The target is a DUF1816 domain-containing protein from Cyanophyceae.

Target sequence: MHSTETITEPLELAWWVEIMTVFPRCSYFFGPFMSAEEADRSKAGYIEDLEQEGSQVMFAQVKWCQPPELTIVEHQVFSKG

Starting antibody Fv, with the heavy chain (HC) and light chain (LC) each numbered sequentially: VH: QVQLVQSGAEVKKPGESVKVSCKASGYTFTNYFMHWVRQAPGQGLEWMGWIYARQDRTQYNEKFKGRVTITADKSTSTAYMELSSLRSEDTAVYYCARTYGGPLYWGQGTTVTVSS VL: DIQMTQSPSSLSASVGDRVTITCKASQNISNFLAWYQQKPGKAPKLLISSYIPGISGVPSRFSGSGSGTDFTLTISSLQPEDFATYFCQQFRSSPLTFGQGTKVEIK

This is the structural model for those sequences.
């Protein structure tokens, strides 16, 4: 999922699980969550889902933010792998 | 412009249920939590629960012991709160509130009176 | 559950006064705290949130400070429209909880 062009409405300012992958080079945001604890408990499942789809997870973190969109393609860091 | 319009006042007897609606406009309904908060006469604010309609996720304040049900109709951008087994202490103004980090935009409130 | 305790429960003040309301959390909530104003018969209105940059329509005389467990709402020069009840609210953990309120009355 590589769309960066669909910025129609702001997303919630809340806790999110951000997961950055290597292939494709993307940041994914899962949420929103009302608490950091709920987000943290969900993190492993999202990592597993992405890995089952063939993604290689670089890192995952729980953060308080308003994501610009749910998936951000990282254009400036392409891996030729 | 964000706007939340709630259904009108209700008078109920103990043991009955009430279902309050909250119609949202001016934003993408499914992108934000919708909270329900009540205020008994002369009292402070009490959080009842929230819904995140995009994923049909809810969380309730355990204080209500399963008497509260929060639902949403995405096609009409309307949230609902149903409180069952009403008691006199449930007499309050009930608010819906859309969040941005916390309750930011509030409905006008719905007065529910529970009396014999 | 995180208890939010406001003080004072009420106060009387004159137009032009500096008003300070405090809110204490029973646990560390970092800075996940908001302040609301409520006038009789109206829904609460958000004044200050630690994580929302700039809330439109809120006069600059309202300011919030604190982190951890101790928080303060300050009204630097009280105006006639500021006579209302003020609530703090934590949004660090579920269930979301509010302070009991502080009623600001005209002296």
């Amino acid at each position: 999922m590589h769309s960066t062009e669909t910025i129609t409405e702001p997303l919630e300012l809340a806790w999110w699980v951000e997961i950055m992958t290597v292939f494709p080079r993307c940041s994914y945001f899962f949420g929103p969550f009302m608490s950091a604890e709920e987000a943290d408990r969900s993190k492993a499942g999202y990592i597993e889902d992405l890995e089952q789809e063939g993604s290689q997870v670089m890192f995952a973190q729980v953060k308080w933010c308003q994501p610009p969109e749910l998936t951000i393609v990282e254009h400036q860091v392409f891996s030729k792998g | 412009q964000v706007q939340l319009v709630q259904s009108g006042a209700e008078v109920k007897k103990p043991g009955e249920s009430v279902k309050v609606s909250c119609k949202a406009s001016g934003y993408t309904f499914t992108n934000y939590f919708m909270h329900w908060v009540r205020q008994a006469p002369g009292q402070g604010l009490e959080w009842m629960g929230w819904i995140y309609a995009r994923q049909d996720r809810t969380q309730y304040n355990e204080k209500f012991k399963g008497r509260v049900t929060i639902t949403a109709d995405k096609s009409t951008s309307t949230a609902y709160m149903e409180l069952s087994s009403l008691r006199s202490e449930d007499t309050a103004v009930y608010y819906c509130a859309r969040t941005y980090g916390g309750p930011l935009y509030w409905g006008q409130g719905t007065t529910v009176t529970v009396s014999s | 559950d995180i208890q939010m305790t406001q003080s004072p429960s009420s106060l009387s003040a004159s137009v032009g006064d500096r008003v300070t309301i405090t809110c204490k959390a029973s646990q560390n909530i970092s800075n996940f705290l908001a302040w609301y104003q409520q006038k009789p018969g109206k829904a609460p209105k958000l004044l200050i949130s630690s994580y929302i940059p700039g809330i439109s329509g809120v006069p600059s005389r309202f300011s919030g400070s604190g982190s951890g467990t101790d928080f303060t709402l300050t009204i630097s020069s009280l105006q006639p429209e500021d006579f209302a009840t003020y609530f703090c609210q934590q949004f660090r953990s579920s269930p979301l909880t509010f302070g009991q309120g502080t009623k600001v009355e005209i002296k």

Nothing here was measured: the structures and all effects on binding are computed predictions.

## Mutant 1

HC G101P scores far below the starting design, which serves as the baseline. In CDR-H3, G101 makes a backbone-to-backbone hydrogen bond with target L13, and the mutant has no reliable pose. Proline lacks an amide hydrogen and restricts the backbone, either of which could disturb this close approach.

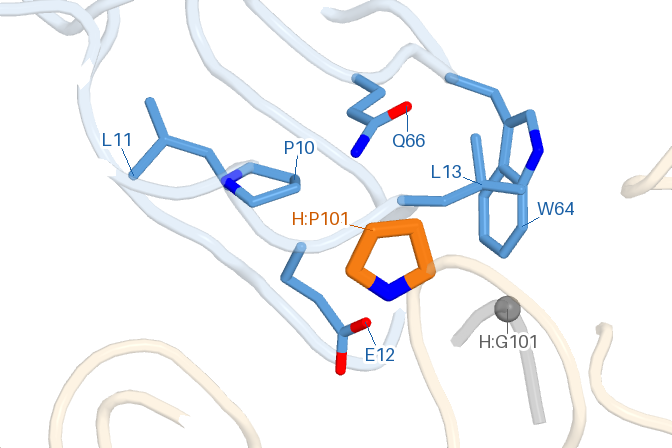
HC G101P overlaid on the baseline pose near target E12, L13 and W64, with the old side chain in gray, the new one in orange and target residues in blue. The close-ups each come from a single predicted structure, whose polar contacts are dashed; some don't hold up in repeat predictions, and the text doesn't count them.

## Mutant 2

HC N31T+Y32I+Y52S gives a large predicted loss. In the baseline, CDR-H1 residues N31 and Y32 hydrogen-bond to the backbone of target P10, and Y32 also lies against target L11 and E12. In CDR-H2, Y52 rests on target P32. The swaps remove an amide and two aromatic rings, and the complex can no longer be modelled with confidence. Their separate effects are unresolved.

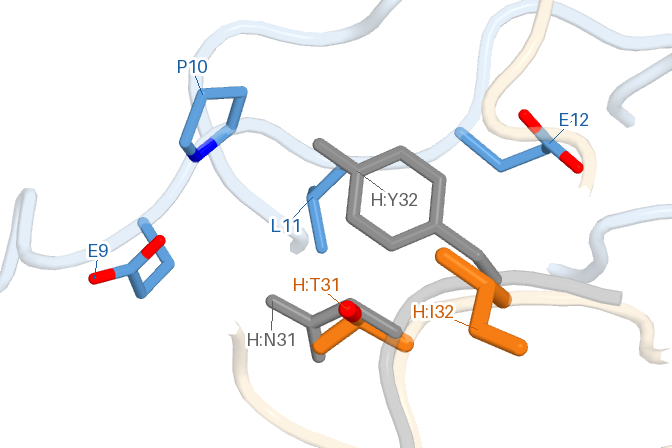
HC N31T and Y32I overlaid on the baseline pose beside target E9 to E12.

## Mutant 3

HC T28G+Y32K+R57K ranks lower than the baseline. HC T28 originally touches target E9, while R57 in CDR-H2 hydrogen-bonds to the target P32 backbone and forms a salt bridge with target E38. Lysine keeps the charge at position 57 but lacks arginine's broad hydrogen-bonding group. That may matter, as may losing the threonine side chain or the Y32 ring, but the pose is too uncertain to say.

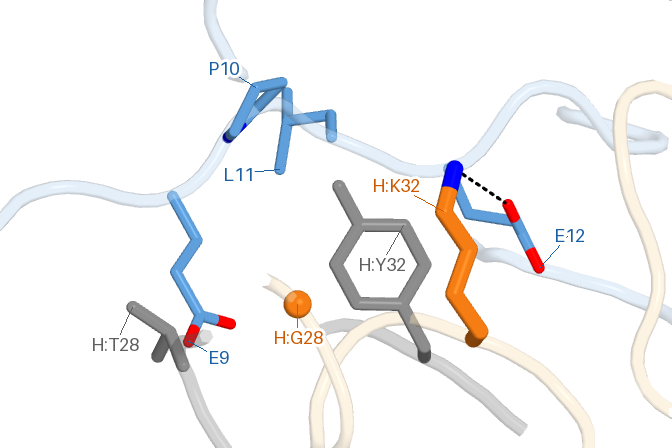
HC Y32K and T28G beside target E9 to E12.

## Mutant 4

HC Y52G alone is expected to hurt binding badly. Glycine removes the ring that covers target P32, and no dependable pose remains. Aromatic faces pair well with proline rings, so this contact plausibly anchors CDR-H2, although glycine may also loosen the loop itself.

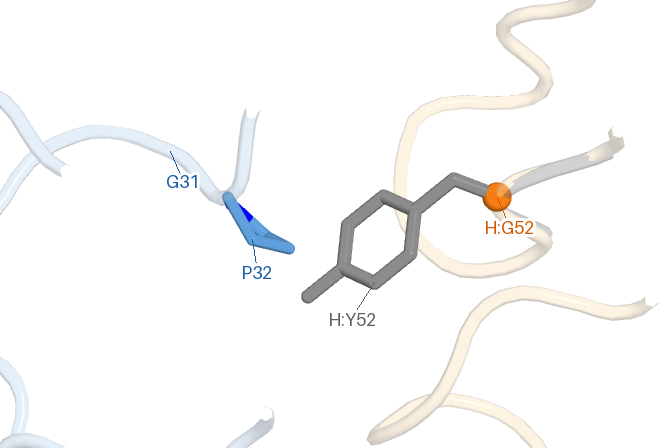
HC Y52G overlaid on the baseline pose near target G31 and P32.

## Mutant 5

For HC Y32M+Y52L with LC Y51L, the predicted effect is strongly negative. The HC tyrosines contact target P10 to E12 and P32, and LC Y51 in CDR-L2 leans on W64 in a target strand. The replacements are hydrophobic but have neither flat faces nor hydroxyls. With the mutant's placement uncertain, the result only suggests that hydrophobicity is not enough at one or more of these sites.

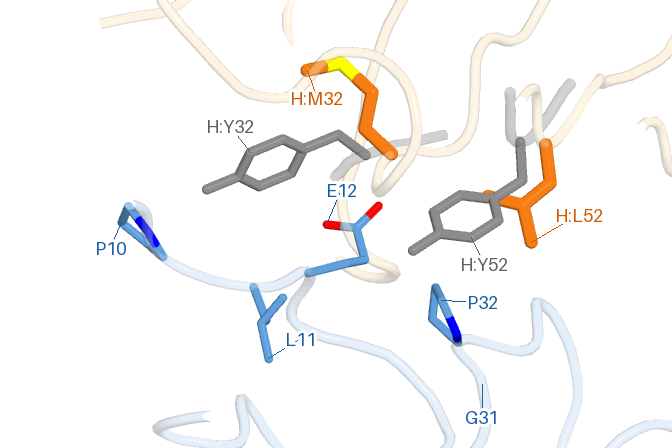
HC Y32M and Y52L overlaid on the baseline pose near target P10 to E12, G31 and P32.

## Mutant 6

HC Y32H scores level with the baseline and is not kept. Histidine gives up the contacts with target P10 and L11, but stays against target E12 and now hydrogen-bonds to it. Elsewhere, LC S93 gains a hydrogen bond to target E37. A smaller polar ring suits an acidic neighbor, and the new bonds may offset what is lost.

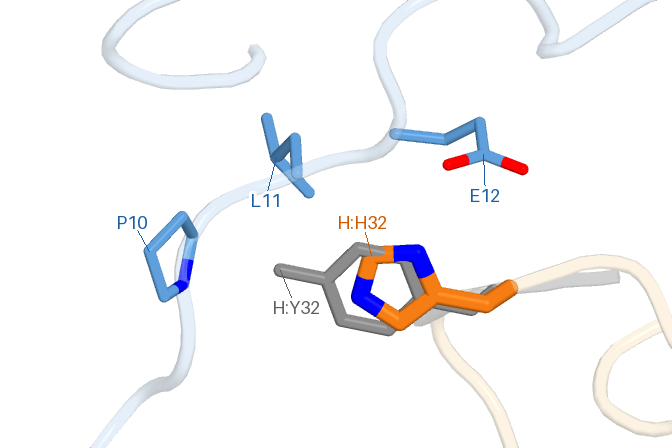
HC Y32H beside target P10, L11 and E12.

## Mutant 7

HC Y27N+W50R+R57F ranks far lower than the baseline and yields no trustworthy pose. HC Y27 has no persistent target contact, though it may support CDR-H1. The W50R swap puts a charge where tryptophan meets the nonpolar side chain of target M34. Phenylalanine at HC 57 can make neither the salt bridge to target E38 nor arginine's hydrogen bond to target P32. Both are plausible penalties, but neither is tested alone.

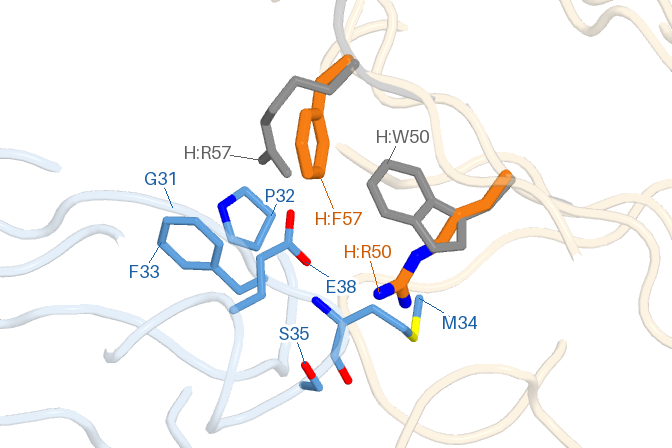
HC R57F and W50R overlaid on the baseline pose near target G31 to S35 and E38.

## Mutant 8

HC F33Y brings a large predicted loss. This CDR-H1 phenylalanine nestles among target E12, P32, F33 and M34, and its backbone hydrogen-bonds to E12. Adding just a hydroxyl leaves the complex without a convincing pose. The site probably has little room beyond the ring, or no partner for a buried polar group.

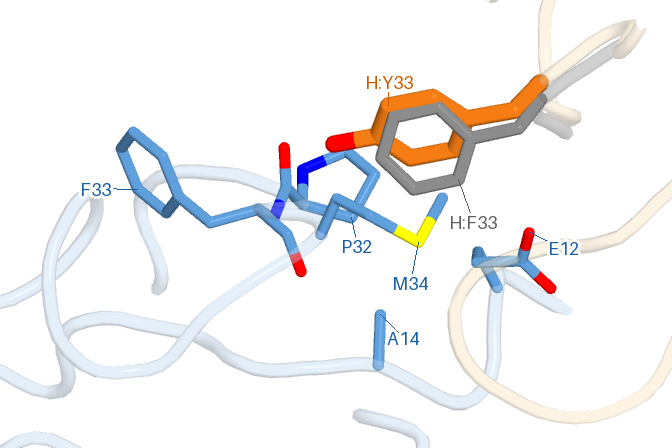
HC F33Y overlaid on the baseline pose among target E12, A14 and P32 to M34.

## Mutant 9

HC P103A scores above the starting design and becomes the baseline. Neither proline nor alanine at this CDR-H3 position makes lasting contact with the target. HC Y32 loses its contact with target L11, HC Y100 its packing on target L13, and HC G101 its backbone hydrogen bond to L13. The contacts therefore do not explain the gain, which might come from letting the loop adopt a different shape.

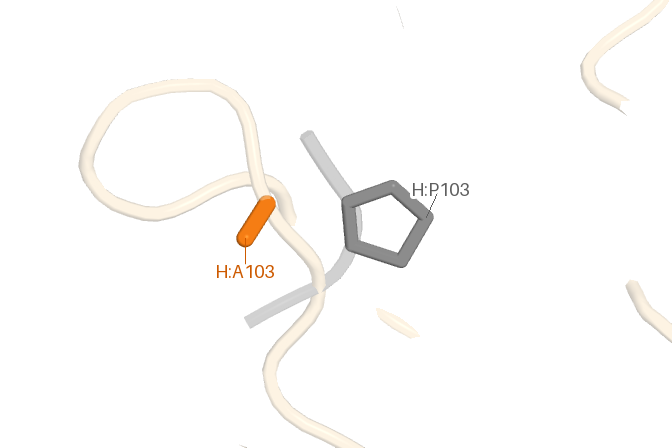
HC P103A, with no target residue close enough to be drawn.

## Mutant 10

HC H35N leaves predicted binding essentially unchanged, so the P103A baseline stays. Histidine sits against target M34, whereas the smaller asparagine only grazes it. A backbone hydrogen bond between HC N31 and target E12, present in this baseline, also disappears. Close packing from HC 35 seems dispensable, perhaps because other residues also surround the methionine.

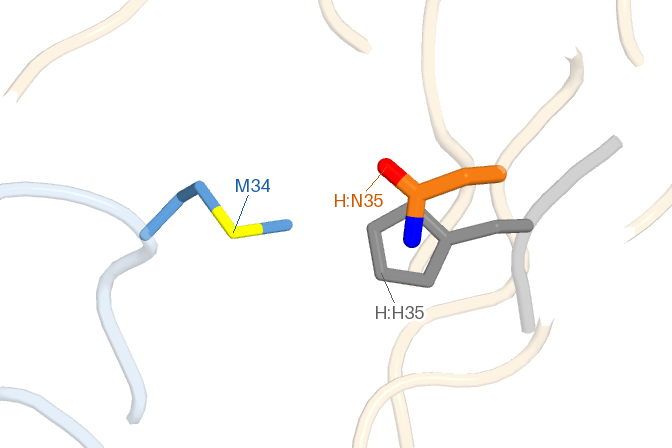
HC H35N next to target M34.

## Mutant 11

HC R54V is expected to hurt binding and is dropped. The CDR-H2 arginine only brushes target L11, and valine makes no regular target contact. HC N31 also loses its hydrogen bond to the target P10 backbone. Arginine may help position the neighboring loop or complement this acidic target's charge, though its direct contact explains little.

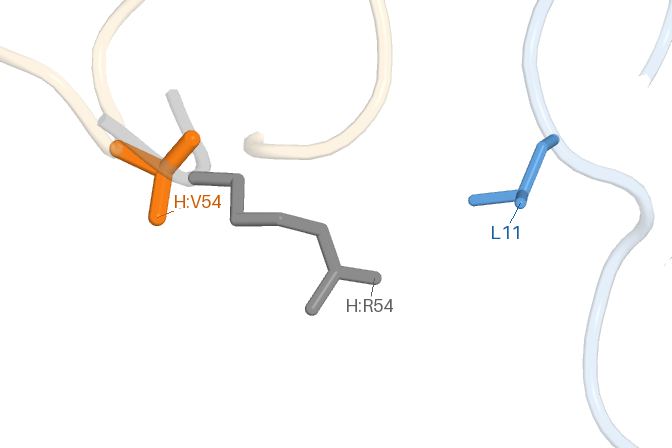
HC R54V near target L11.

## Mutant 12

HC F33G+G101S with LC S94F scores far below the baseline. Glycine strips away the HC ring that fits among target E12 and P32 to M34. The other swaps add bulk at marginal contacts, HC G101 with target L13 and LC S94 with target M34. No reliable pose emerges. The missing ring is a likely cause, given the sensitivity to F33Y, but it is not isolated here.

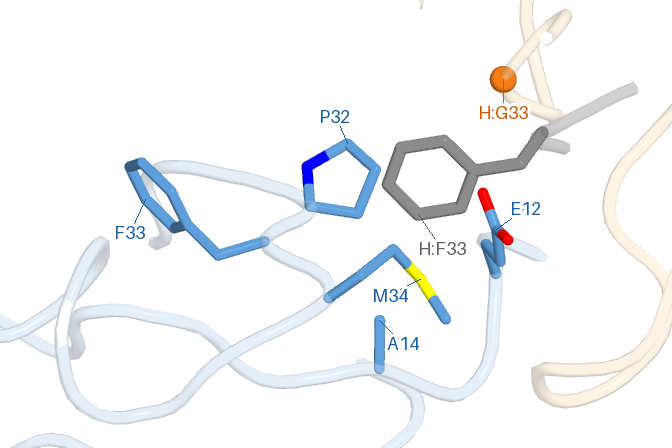
HC F33G among target E12, A14 and P32 to M34.

## Mutant 13

The predicted effect of HC F33M+Y52E+G101A is strongly negative. A flexible chain replaces the ring beside target P32 to M34, a carboxylate replaces the ring on target P32, and a methyl group is added near target L13. The resulting pose is uncertain. Single swaps at HC 33 and 52 have already produced large losses, so this mutant says little about alanine at HC 101.

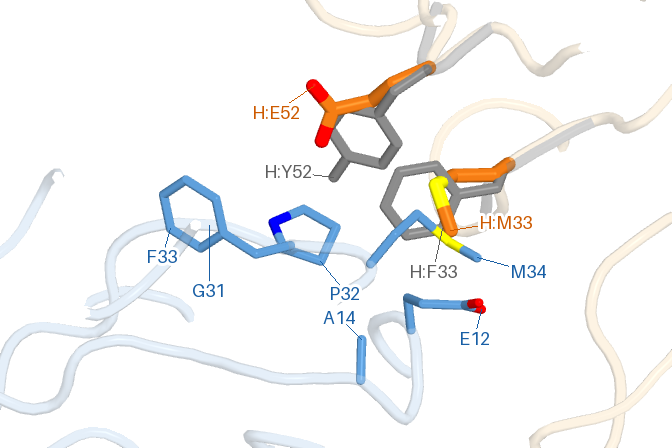
HC F33M and Y52E overlaid on the baseline pose near target E12, A14 and G31 to M34.

## Mutant 14

HC Y32V ranks alongside the baseline and is not carried forward. Valine loses the hydrogen bond to target P10 and scarcely reaches target E12. HC N31 loses its bonds to both residues, while HC R57 regains the salt bridge to target E38, which this baseline lacks. Together with Y32H, this suggests that tyrosine is not essential at HC 32.

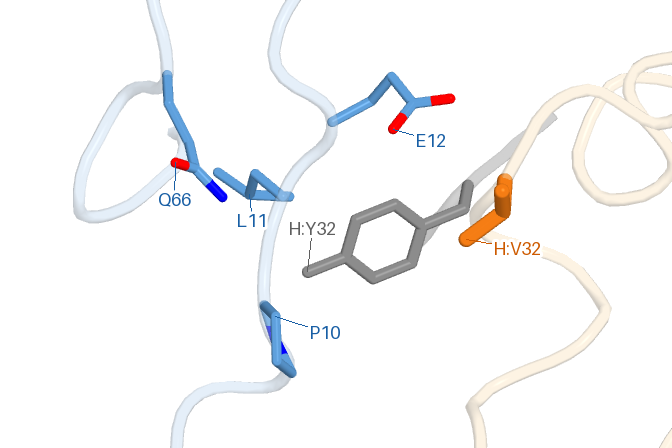
HC Y32V near target P10 to E12 and Q66.

## Mutant 15

HC Y52R produces a large predicted loss. Arginine still lies on target P32, and the salt bridge from HC R57 to target E38 returns. However, hydrogen bonds vanish between HC N31 and target E12, HC Y32 and target P10, and HC Q55 and target G31. Merely touching the proline appears insufficient, and the rigid tyrosine ring may also hold the surrounding loops in register.

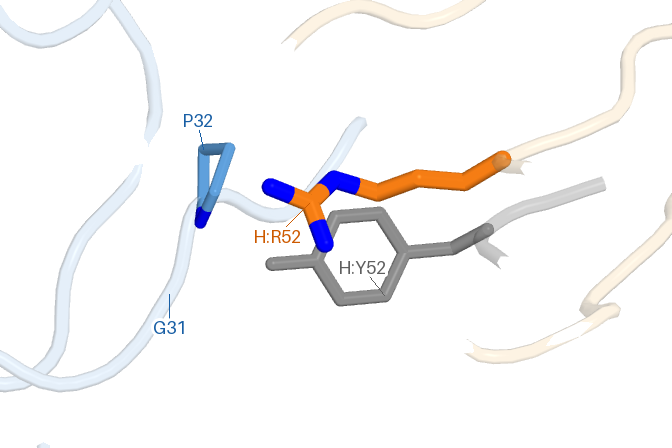
HC Y52R beside target G31 and P32.

## Mutant 16

HC W50F is expected to help binding and joins P103A in the baseline. Both rings pack against target M34, and no other contact changes, so the reason for the gain is not evident. Aromatic rings are good partners for methionine, and the smaller one may simply fit more comfortably.

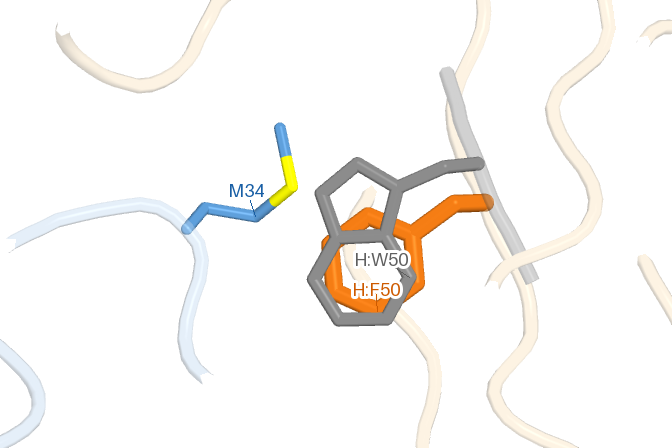
HC W50F against target M34.

## Mutant 17

HC Y32H+G101A with LC L96F ranks higher than the baseline, and all three swaps are kept. Where tyrosine only packed on target E12, HC H32 hydrogen-bonds to both E9 and E12. HC A101 turns a glancing contact with target L13 into packing, and LC F96 in CDR-L3 maintains leucine's contact with target M34 using an aromatic ring.

Around them, HC R57 gains packing on target F33 and the salt bridge to E38, and HC T99 now meets target M34. The bonds from HC N31 to target E12 and HC Q59 to target E38 are lost, as is HC F33 packing on E12. The new side chains look well matched to their neighbors, but none can be credited individually. Y32H alone was neutral in the starting design.

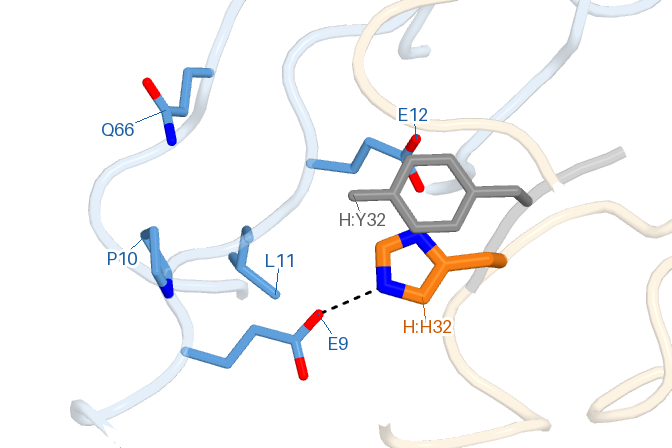
HC Y32H beside target E9 to E12 and Q66.

## Final design

The best design carries HC Y32H+W50F+G101A+P103A and LC L96F. It scores far above the starting design, and its interface is predicted with confidence.

Final sequence: VH: QVQLVQSGAEVKKPGESVKVSCKASGYTFTNHFMHWVRQAPGQGLEWMGFIYARQDRTQYNEKFKGRVTITADKSTSTAYMELSSLRSEDTAVYYCARTYAGALYWGQGTTVTVSS VL: DIQMTQSPSSLSASVGDRVTITCKASQNISNFLAWYQQKPGKAPKLLISSYIPGISGVPSRFSGSGSGTDFTLTISSLQPEDFATYFCQQFRSSPFTFGQGTKVEIK

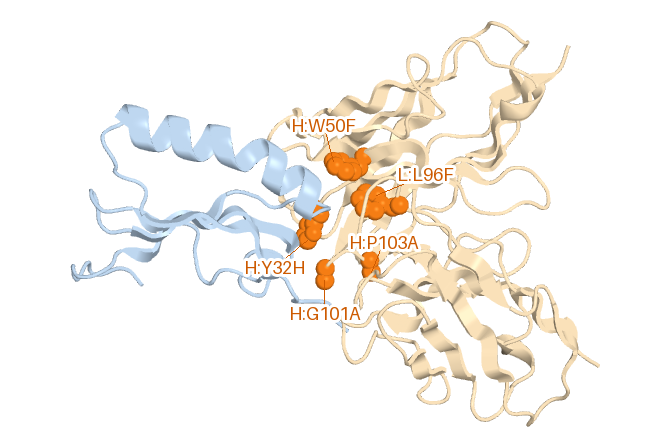
The final complex, with the target in pale blue, the binder in pale orange and side chains that differ from the start as orange spheres.

The predictions favor a binder that surrounds the target's P32 to M34 loop with aromatic side chains. HC F33 and Y52 are the clearest requirements, since every mutant altering either scores far lower. Target M34 is enclosed by HC F33, H35, F50 and T99 and LC F96, with phenylalanine preferred to tryptophan at HC 50. A second nonpolar patch pairs target W15, W64 and L13 with LC F32, Y51 and F91 and HC A101, although these contacts are not individually established as necessary.

The target's glutamates are met by hydrogen-bond donors and positive charges. HC T28, N31 and H32 bond to target E9, and H32 also to E12. HC R57 pairs with target E38, and LC R92 and S93 with target E37. HC 32 and 35 tolerate some smaller side chains, and in CDR-H3 the favored design has alanine at both 101 and 103.

The predictions argue against proline at HC 101, an added hydroxyl at HC 33, loss of the ring at HC 52, and valine in place of HC R54.